Changing a minibinder against a bAvd-like protein

The surface this binder covers is mostly helical, a mix of small nonpolar side chains, aromatic rings and charges of both signs. It belongs to a bAvd-like domain-containing protein from Desulfovibrionaceae, and the sequence shown may be just one domain of that protein. The binder has 66 residues and meets the target with two helices and the loop between them.

Target sequence: MTESVEGGLILQQKWEDLSVYLFSCVLRDMPKNDRFTLGADIRATVWEVEAALVQLSLRAGNRWVLLNTVDVKAKVLLAMIRLGIRVGAIPEKRYEPIAARLVEIGKIVGGLKKTGGERPRR

Starting binder sequence: SEIERRIEEQEARIEAIEDKQVEALFRMVENGGVTRELGLEFLSLNAEWMAAAAELARLLDELERQ

The predicted pose of the binder on its target:
Amino acid sequence: MTESVEGGLILQQKWEDLSVYLFSCVLRDMPKNDRFTLGADIRATVWEVEAALVQLSLRAGNRWVLLNTVDVKAKVLLAMIRLGIRVGAIPEKRYEPIAARLVEIGKIVGGLKKTGGERPRR
Amino acid sequence: SEIERRIEEQEARIEAIEDKQVEALFRMVENGGVTRELGLEFLSLNAEWMAAAAELARLLDELERQ
Repeated sequence: MTESVEGGLILQQKWEDLSVYLFSCVLRDMPKNDRFTLGADIRATVWEVEAALVQLSLRAGNRWVLLNTVDVKAKVLLAMIRLGIRVGAIPEKRYEPIAARLVEIGKIVGGLKKTGGERPRR
Repeated sequence: SEIERRIEEQEARIEAIEDKQVEALFRMVENGGVTRELGLEFLSLNAEWMAAAAELARLLDELERQ
């Protein structure tokens, strides 16, 4: 319980730090033509993960499903960042800070899935 | 056009919701966690965001078909 609660809080704080970086340095500076196409997809992913983390904190839902959502969506986010860089919507210099944070988040999620989550039955 | 007007309305609505989501996010960071009231507020804002984004996507598809 305490380990799971502490790990979940740490995960949420790390995601929120990444979210602040994305809004401050990536999404706000994104060209208007990209803001409601690629930018909307990125923002949807950020908010979906944050909602899953809020639900985890409130114990509102299946823990394994919520942690798996974070895991999958973090990978999708990195793929969208790579696409944004490839098409010129995001400066290449943004990749490393985002990727580094997502690697750390992935390790935390992986640990929490091993200790706190159970797969849904059927 | 009417579709373009509705698109602008959804863009503005999305931005307004995001301002509140970001504010809630900063309050969660400042609190060192999520209170029940703050968490429920965020989930409600998130649902509104998703609905507005879905409507925007629908309107953009409709505009493209014209």

All structures and outcomes here come from computation, with no experiment behind any verdict. Each mutant is made from the current lead, the best design so far, and compared with it. Changes are always in the binder, and target residues are marked as such.

1. What does V34N/T35Y/W49M do to the starting design? Result: it is predicted to impair binding. In the starting design, loop residue V34 rests against target V54 and S57, T35 grazes target L58, and W49 on the second helix lies against target R43, A44 and W47. The mutant cannot be placed reliably on the target, so its contacts are unknown. A polar group at 34, added bulk at 35 or the missing ring at 49 could each be responsible. None of the changes is kept.

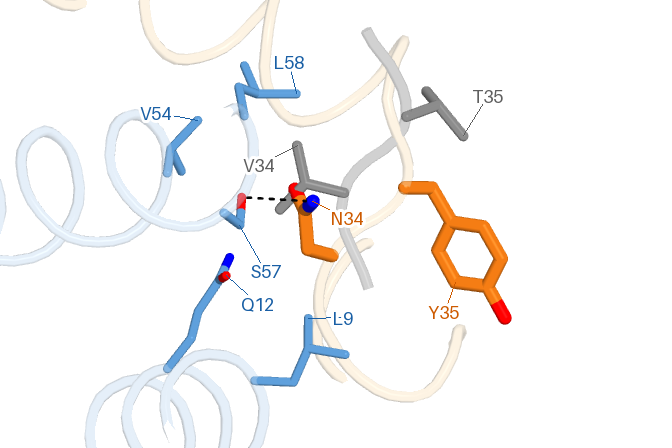
V34N and T35Y, with old side chains in gray, new ones in orange, and target L9, Q12, V54, S57 and L58 in blue. Throughout, dashed lines are the polar contacts of just the one model drawn; only those that persist from model to model count as bonds in the text.

2. How does a shorter nonpolar side chain fare in L43V? Result: predicted affinity decreases. L43, on the second helix, sits against target A51, V54 and Q55. There is no dependable model of the mutant complex, but valine is one carbon smaller and may not reach this patch. It also branches next to the backbone, which suits a helix less well. Leucine stays.

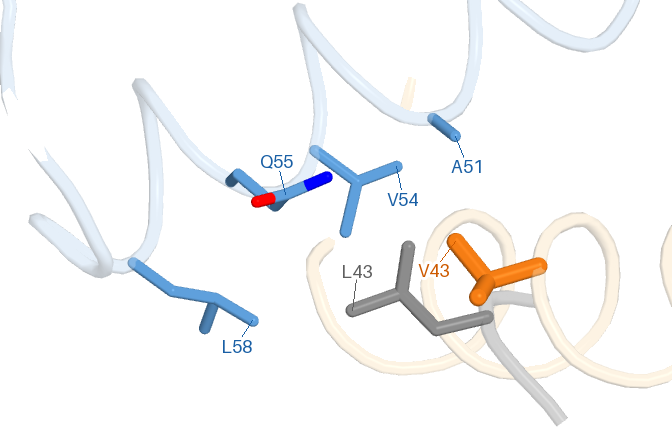
L43V beside target A51, V54, Q55 and L58.

3. What about a hydroxyl group at the same position, with L43T? Result: this mutant also underperforms the starting design in silico. Its position on the target is uncertain, leaving the fate of leucine's contacts with target A51, V54 and Q55 unknown. Threonine has roughly valine's shape, so the two outcomes suggest a problem of reach or branching that polarity alone would not explain. The change is dropped.

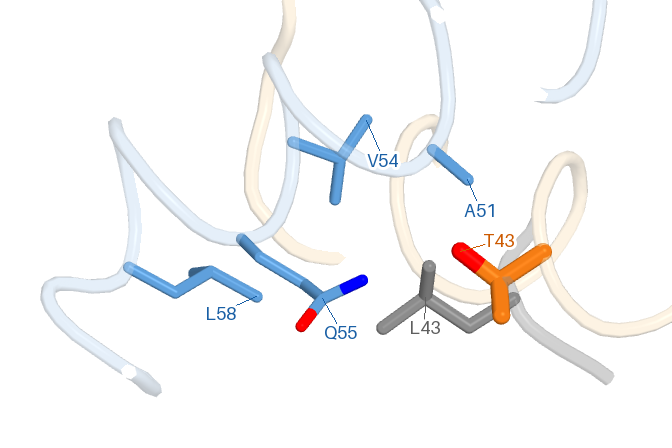
L43T beside target A51, V54, Q55 and L58.

4. What happens when Q21W puts an aromatic side chain on the first helix? Result: the change is computed to be unfavorable. Q21 lies against target W47 and forms a hydrogen bond with it. No trustworthy arrangement emerges with tryptophan in its place, perhaps because the large, rigid ring cannot fit beside the target's own. The starting design remains the current lead.

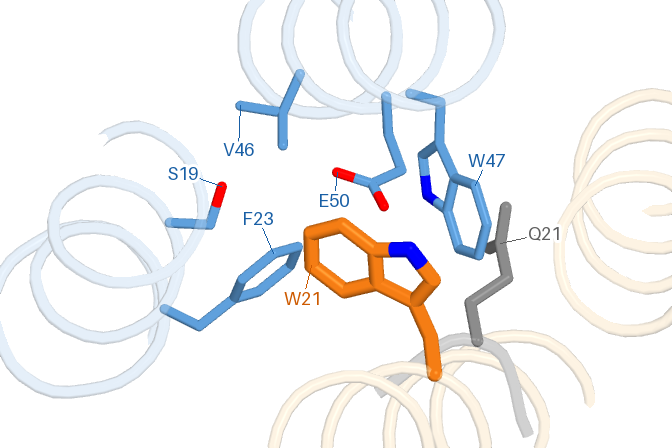
Q21W with target S19, F23, V46, W47 and E50.

5. How does the design respond to E18Y/L25S, both on the first helix? Result: predicted binding is reduced. E18 forms a salt bridge with target R43, while L25 leans on target E16 and E50. Leucine can suit such neighbors because glutamate has a nonpolar stretch below its charged tip. The mutant complex is too uncertain to inspect, so either the lost charge or the lost bulk may be the cause. Both changes are set aside.

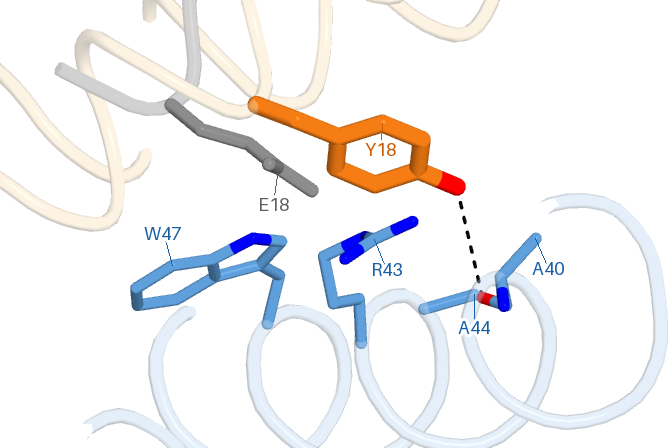
E18Y with target A40, R43, A44 and W47.

6. What does a flexible nonpolar side chain do in Q21M? Result: predicted affinity increases greatly. M21 still lies against target W47, although glutamine's hydrogen bond is gone. Binder E18 now touches that tryptophan and hydrogen bonds to it, giving up its close packing with target R43 while keeping the salt bridge. Methionine probably offers the ring a better nonpolar partner than glutamine, with a flexibility that tryptophan lacks. This mutant becomes the current lead.

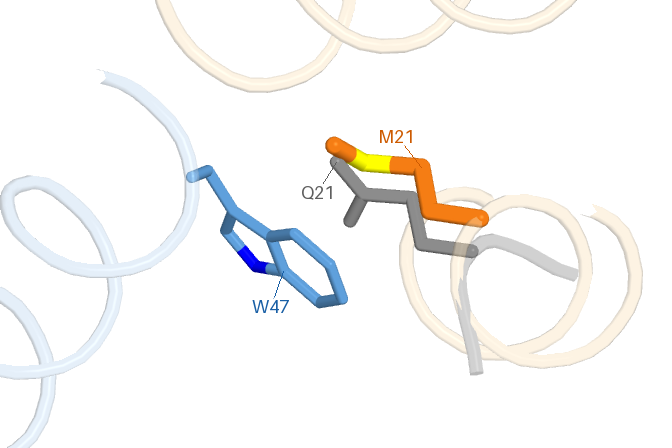
Q21M next to target W47.

7. What follows from F26L/N46Y, one change on each helix? Result: the pair is predicted to improve binding. N46 only brushes target W47, E48 and A51, whereas Y46 settles against them. F26 has no consistent partner on the target, and L26 just reaches target V20. Elsewhere, binder V22 meets target F23 and the backbone of binder G32 hydrogen bonds to target Q13, while binder E11 leaves target F36 and binder V34 loses contact around target S57 and L58. The broad tyrosine ring is a plausible source of the gain, but neither change is tested alone. Both are carried forward.

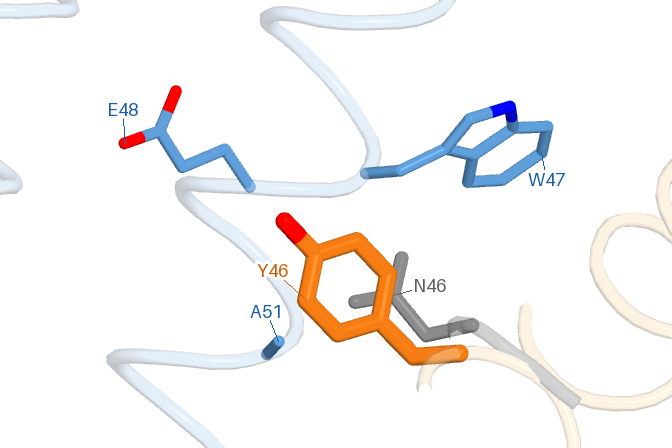
N46Y with target W47, E48 and A51.

8. Does one extra carbon matter in V29L? Result: the mutant outperforms the current lead in silico. Position 29, on the first helix, touches target E16 with either side chain, and binder V34 regains its contact with target S57. The contacts explain little here, though leucine's longer reach and greater preference for helices may help. L29 joins the current lead.

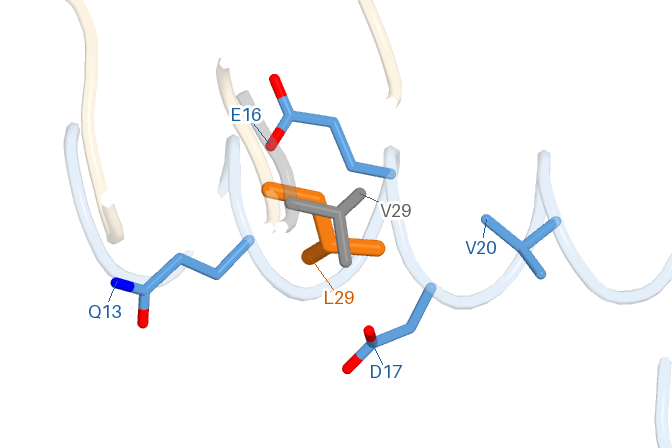
V29L with target Q13, E16, D17 and V20.

9. What is the effect of E18M, which trades a charged side chain for a neutral one of similar length? Result: predicted affinity decreases sharply. E18 forms a salt bridge with target R43 and both touches and hydrogen bonds to target W47. M18 merely rests against target R43. Since this is the only change, it suggests that the site favors a carboxylate, which can pair with arginine and accept a hydrogen bond from the tryptophan ring. The change is not kept.

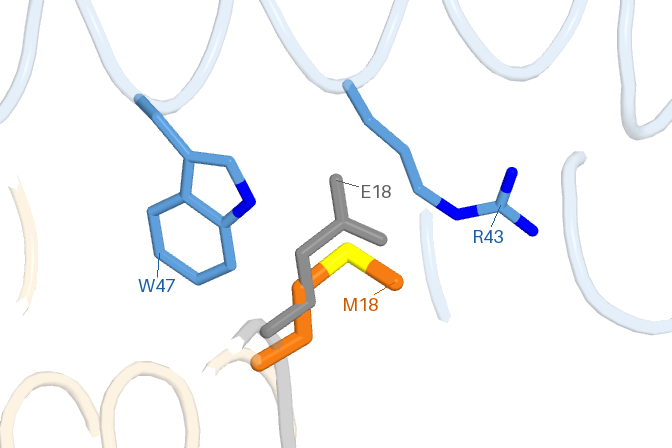
E18M with target R43 and W47.

10. How does E18Y/L26Y/W49L fare, with rings added to the first helix and one taken from the second? Result: it is computed to be strongly unfavorable. Y18 lies against target R43 and W47 but makes neither the salt bridge nor the hydrogen bond. L49 has no lasting contact, where W49 covers target A44 and W47. Y26 does sit more firmly on target V20, and binder L25 and L40 pick up target W47 and L58, respectively. However, L25 leaves target E50, and binder V22 leaves target F23. The loss of the acid at 18 probably contributes, given E18M, while the shares of the other changes are unknown. The current lead stands.

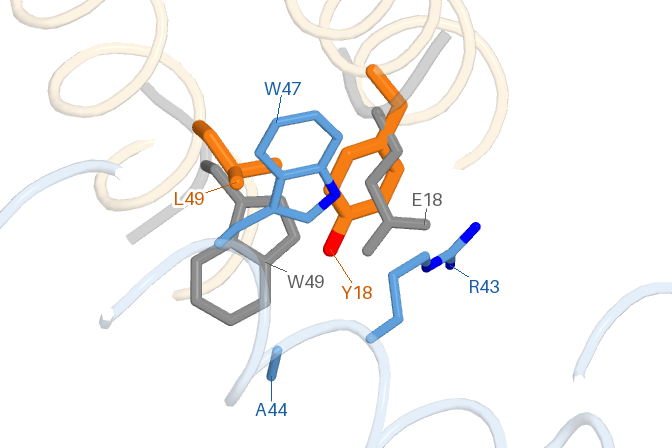
E18Y and W49L with target R43, A44 and W47.

11. What happens when L25N/L43V combines an amide at 25 with valine at 43? Result: predicted binding is much reduced. N25 hydrogen bonds to target E16 and E50, replacing leucine's packing there. V43 only skims target V54, losing leucine's contact with target A51 and Q55. Binder V22 also parts from target F23, and binder G32 from target Q13. New hydrogen bonds need not be a net gain, since polar groups must shed water to form them. Still, L43V is unfavorable by itself in the starting design, so the effect of L25N is unresolved. Neither is retained.

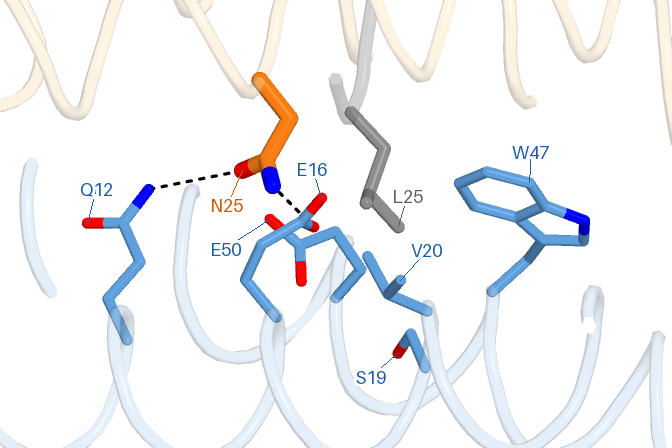
L25N with target Q12, E16, S19, V20, W47 and E50.

12. What do the larger side chains of M28F/A53M/D61E do? Result: predicted binding is essentially unchanged. F28, on the first helix, keeps methionine's contact with target V54 and extends to target E16. Positions 53 and 61 on the second helix do not engage the target consistently, before or after. Binder L40 gains target L58, but binder V34 loses target S57 and binder E18 loses its hydrogen bond to target W47. The gains and losses may cancel, and the current lead is kept.

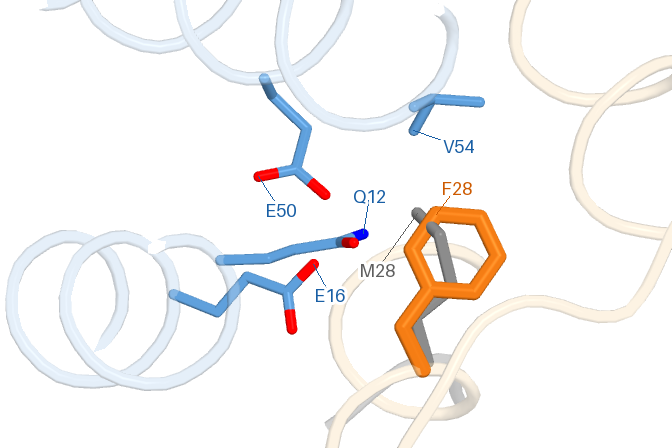
M28F with target Q12, E16, E50 and V54.

13. What if the same phenylalanine comes with a charge reversal, as E11K/M28F? Result: the mutant performs about as well as the current lead in silico. K11, on the first helix, reaches target F36, whereas E11 has no regular partner. F28 again spans target E16 and V54. Binder L25 adds target W47 and binder L40 adds target L58, while binder V34 slips off target S57. The contacts do not show why these additions bring no benefit. This mutant is not adopted.

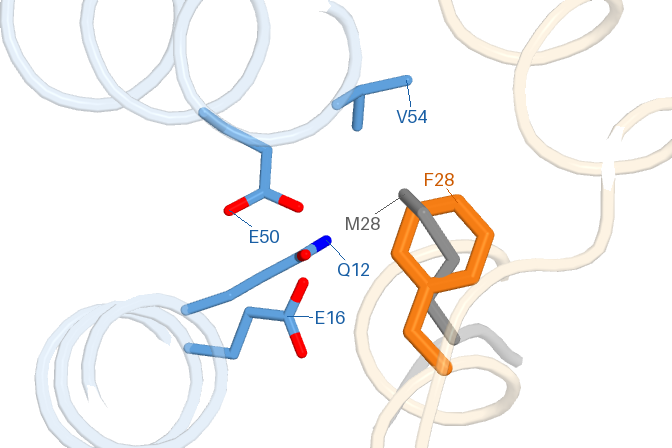
M28F among target Q12, E16, E50 and V54.

14. What does M28F do on its own? Result: it is computed to be roughly neutral. The ring adds target E16 to the existing contact with target V54. Binder R36 and L40 meet target L58, and binder V34 again loses target S57. Position 28 appears to accept either large nonpolar side chain, and the accompanying changes in the previous two mutants seem to add little overall. M28 stays.

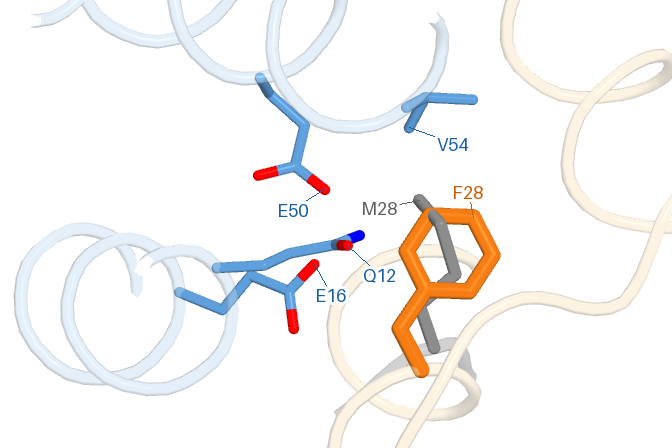
M28F shown against target Q12, E16, E50 and V54.

15. Does reversing a charge on the second helix matter in R36E? Result: predicted affinity stays about the same. Arginine and glutamate alike make only glancing contact with target L58, and neither forms a salt bridge with the target. The position probably lies too near the edge of the interface for its charge to count. R36 is retained.

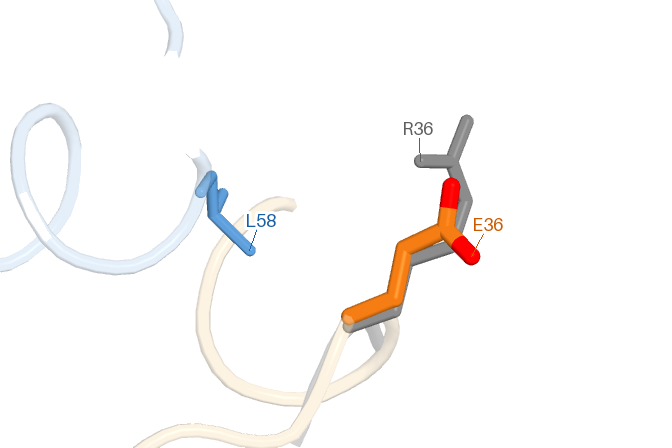
R36E near target L58.

16. How does E11K/E15D/E18D fare, reversing one charge and shortening two acids on the first helix? Result: predicted binding is improved. E15 has no stable contact in the current lead, but D15 forms salt bridges with target R35 and R43. D18 keeps the salt bridge to target R43 and the hydrogen bond to target W47, while its packing shifts from that tryptophan to target F23. Binder K11 and I14 meet target F36, binder L25 gains target W47 and binder M28 gains target E16, although binder G32 loses its hydrogen bond to target Q13. Since E11K appears neutral alongside M28F, the aspartates may matter most, perhaps by placing their charges better, but no change is isolated here. All three are kept.

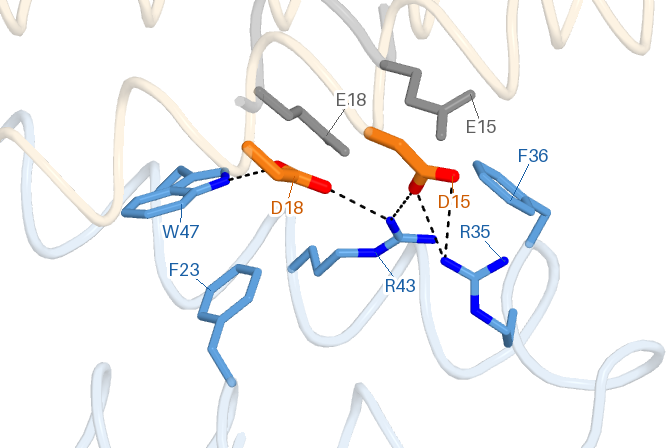
E18D and E15D with target F23, R35, F36, R43 and W47.

This last mutant is the best design overall. It carries E11K/E15D/E18D/Q21M/F26L/V29L/N46Y, its predicted binding is far better than that of the starting design, and its interface is modelled with confidence.

Final binder sequence: SEIERRIEEQKARIDAIDDKMVEALLRMLENGGVTRELGLEFLSLYAEWMAAAAELARLLDELERQ

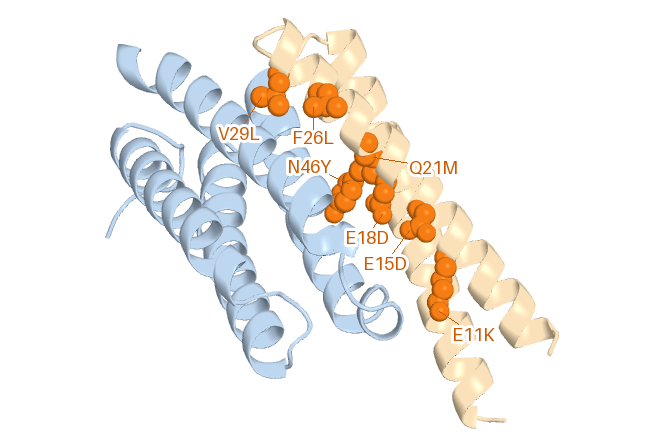
The whole final complex, with the target in pale blue, the binder in pale orange and the side chains that differ from the start as orange spheres.

The predictions favor a binder that surrounds target W47 with nonpolar and aromatic side chains. Flexible methionine at 21 has the clearest support, and binder V22, L25, F42, Y46 and W49 complete the setting. Next to it, they favor an acid at 18 that can pair with target R43 and hydrogen bond to target W47. The best design uses aspartate there, with another at 15 facing target R35 and R43. Leucine is preferred to valine at 29, beside target E16, and at 43, over target A51, V54 and Q55. Position 28 accepts methionine or phenylalanine, and position 36 either charge.

The same predictions argue against removing the charge at 18, placing tryptophan at 21, or shortening 43 to valine or threonine. Small polar residues at 25, smaller side chains at 49 and the loop changes at 34 and 35 also call for caution, although they appear only in combinations, so their individual effects remain uncertain.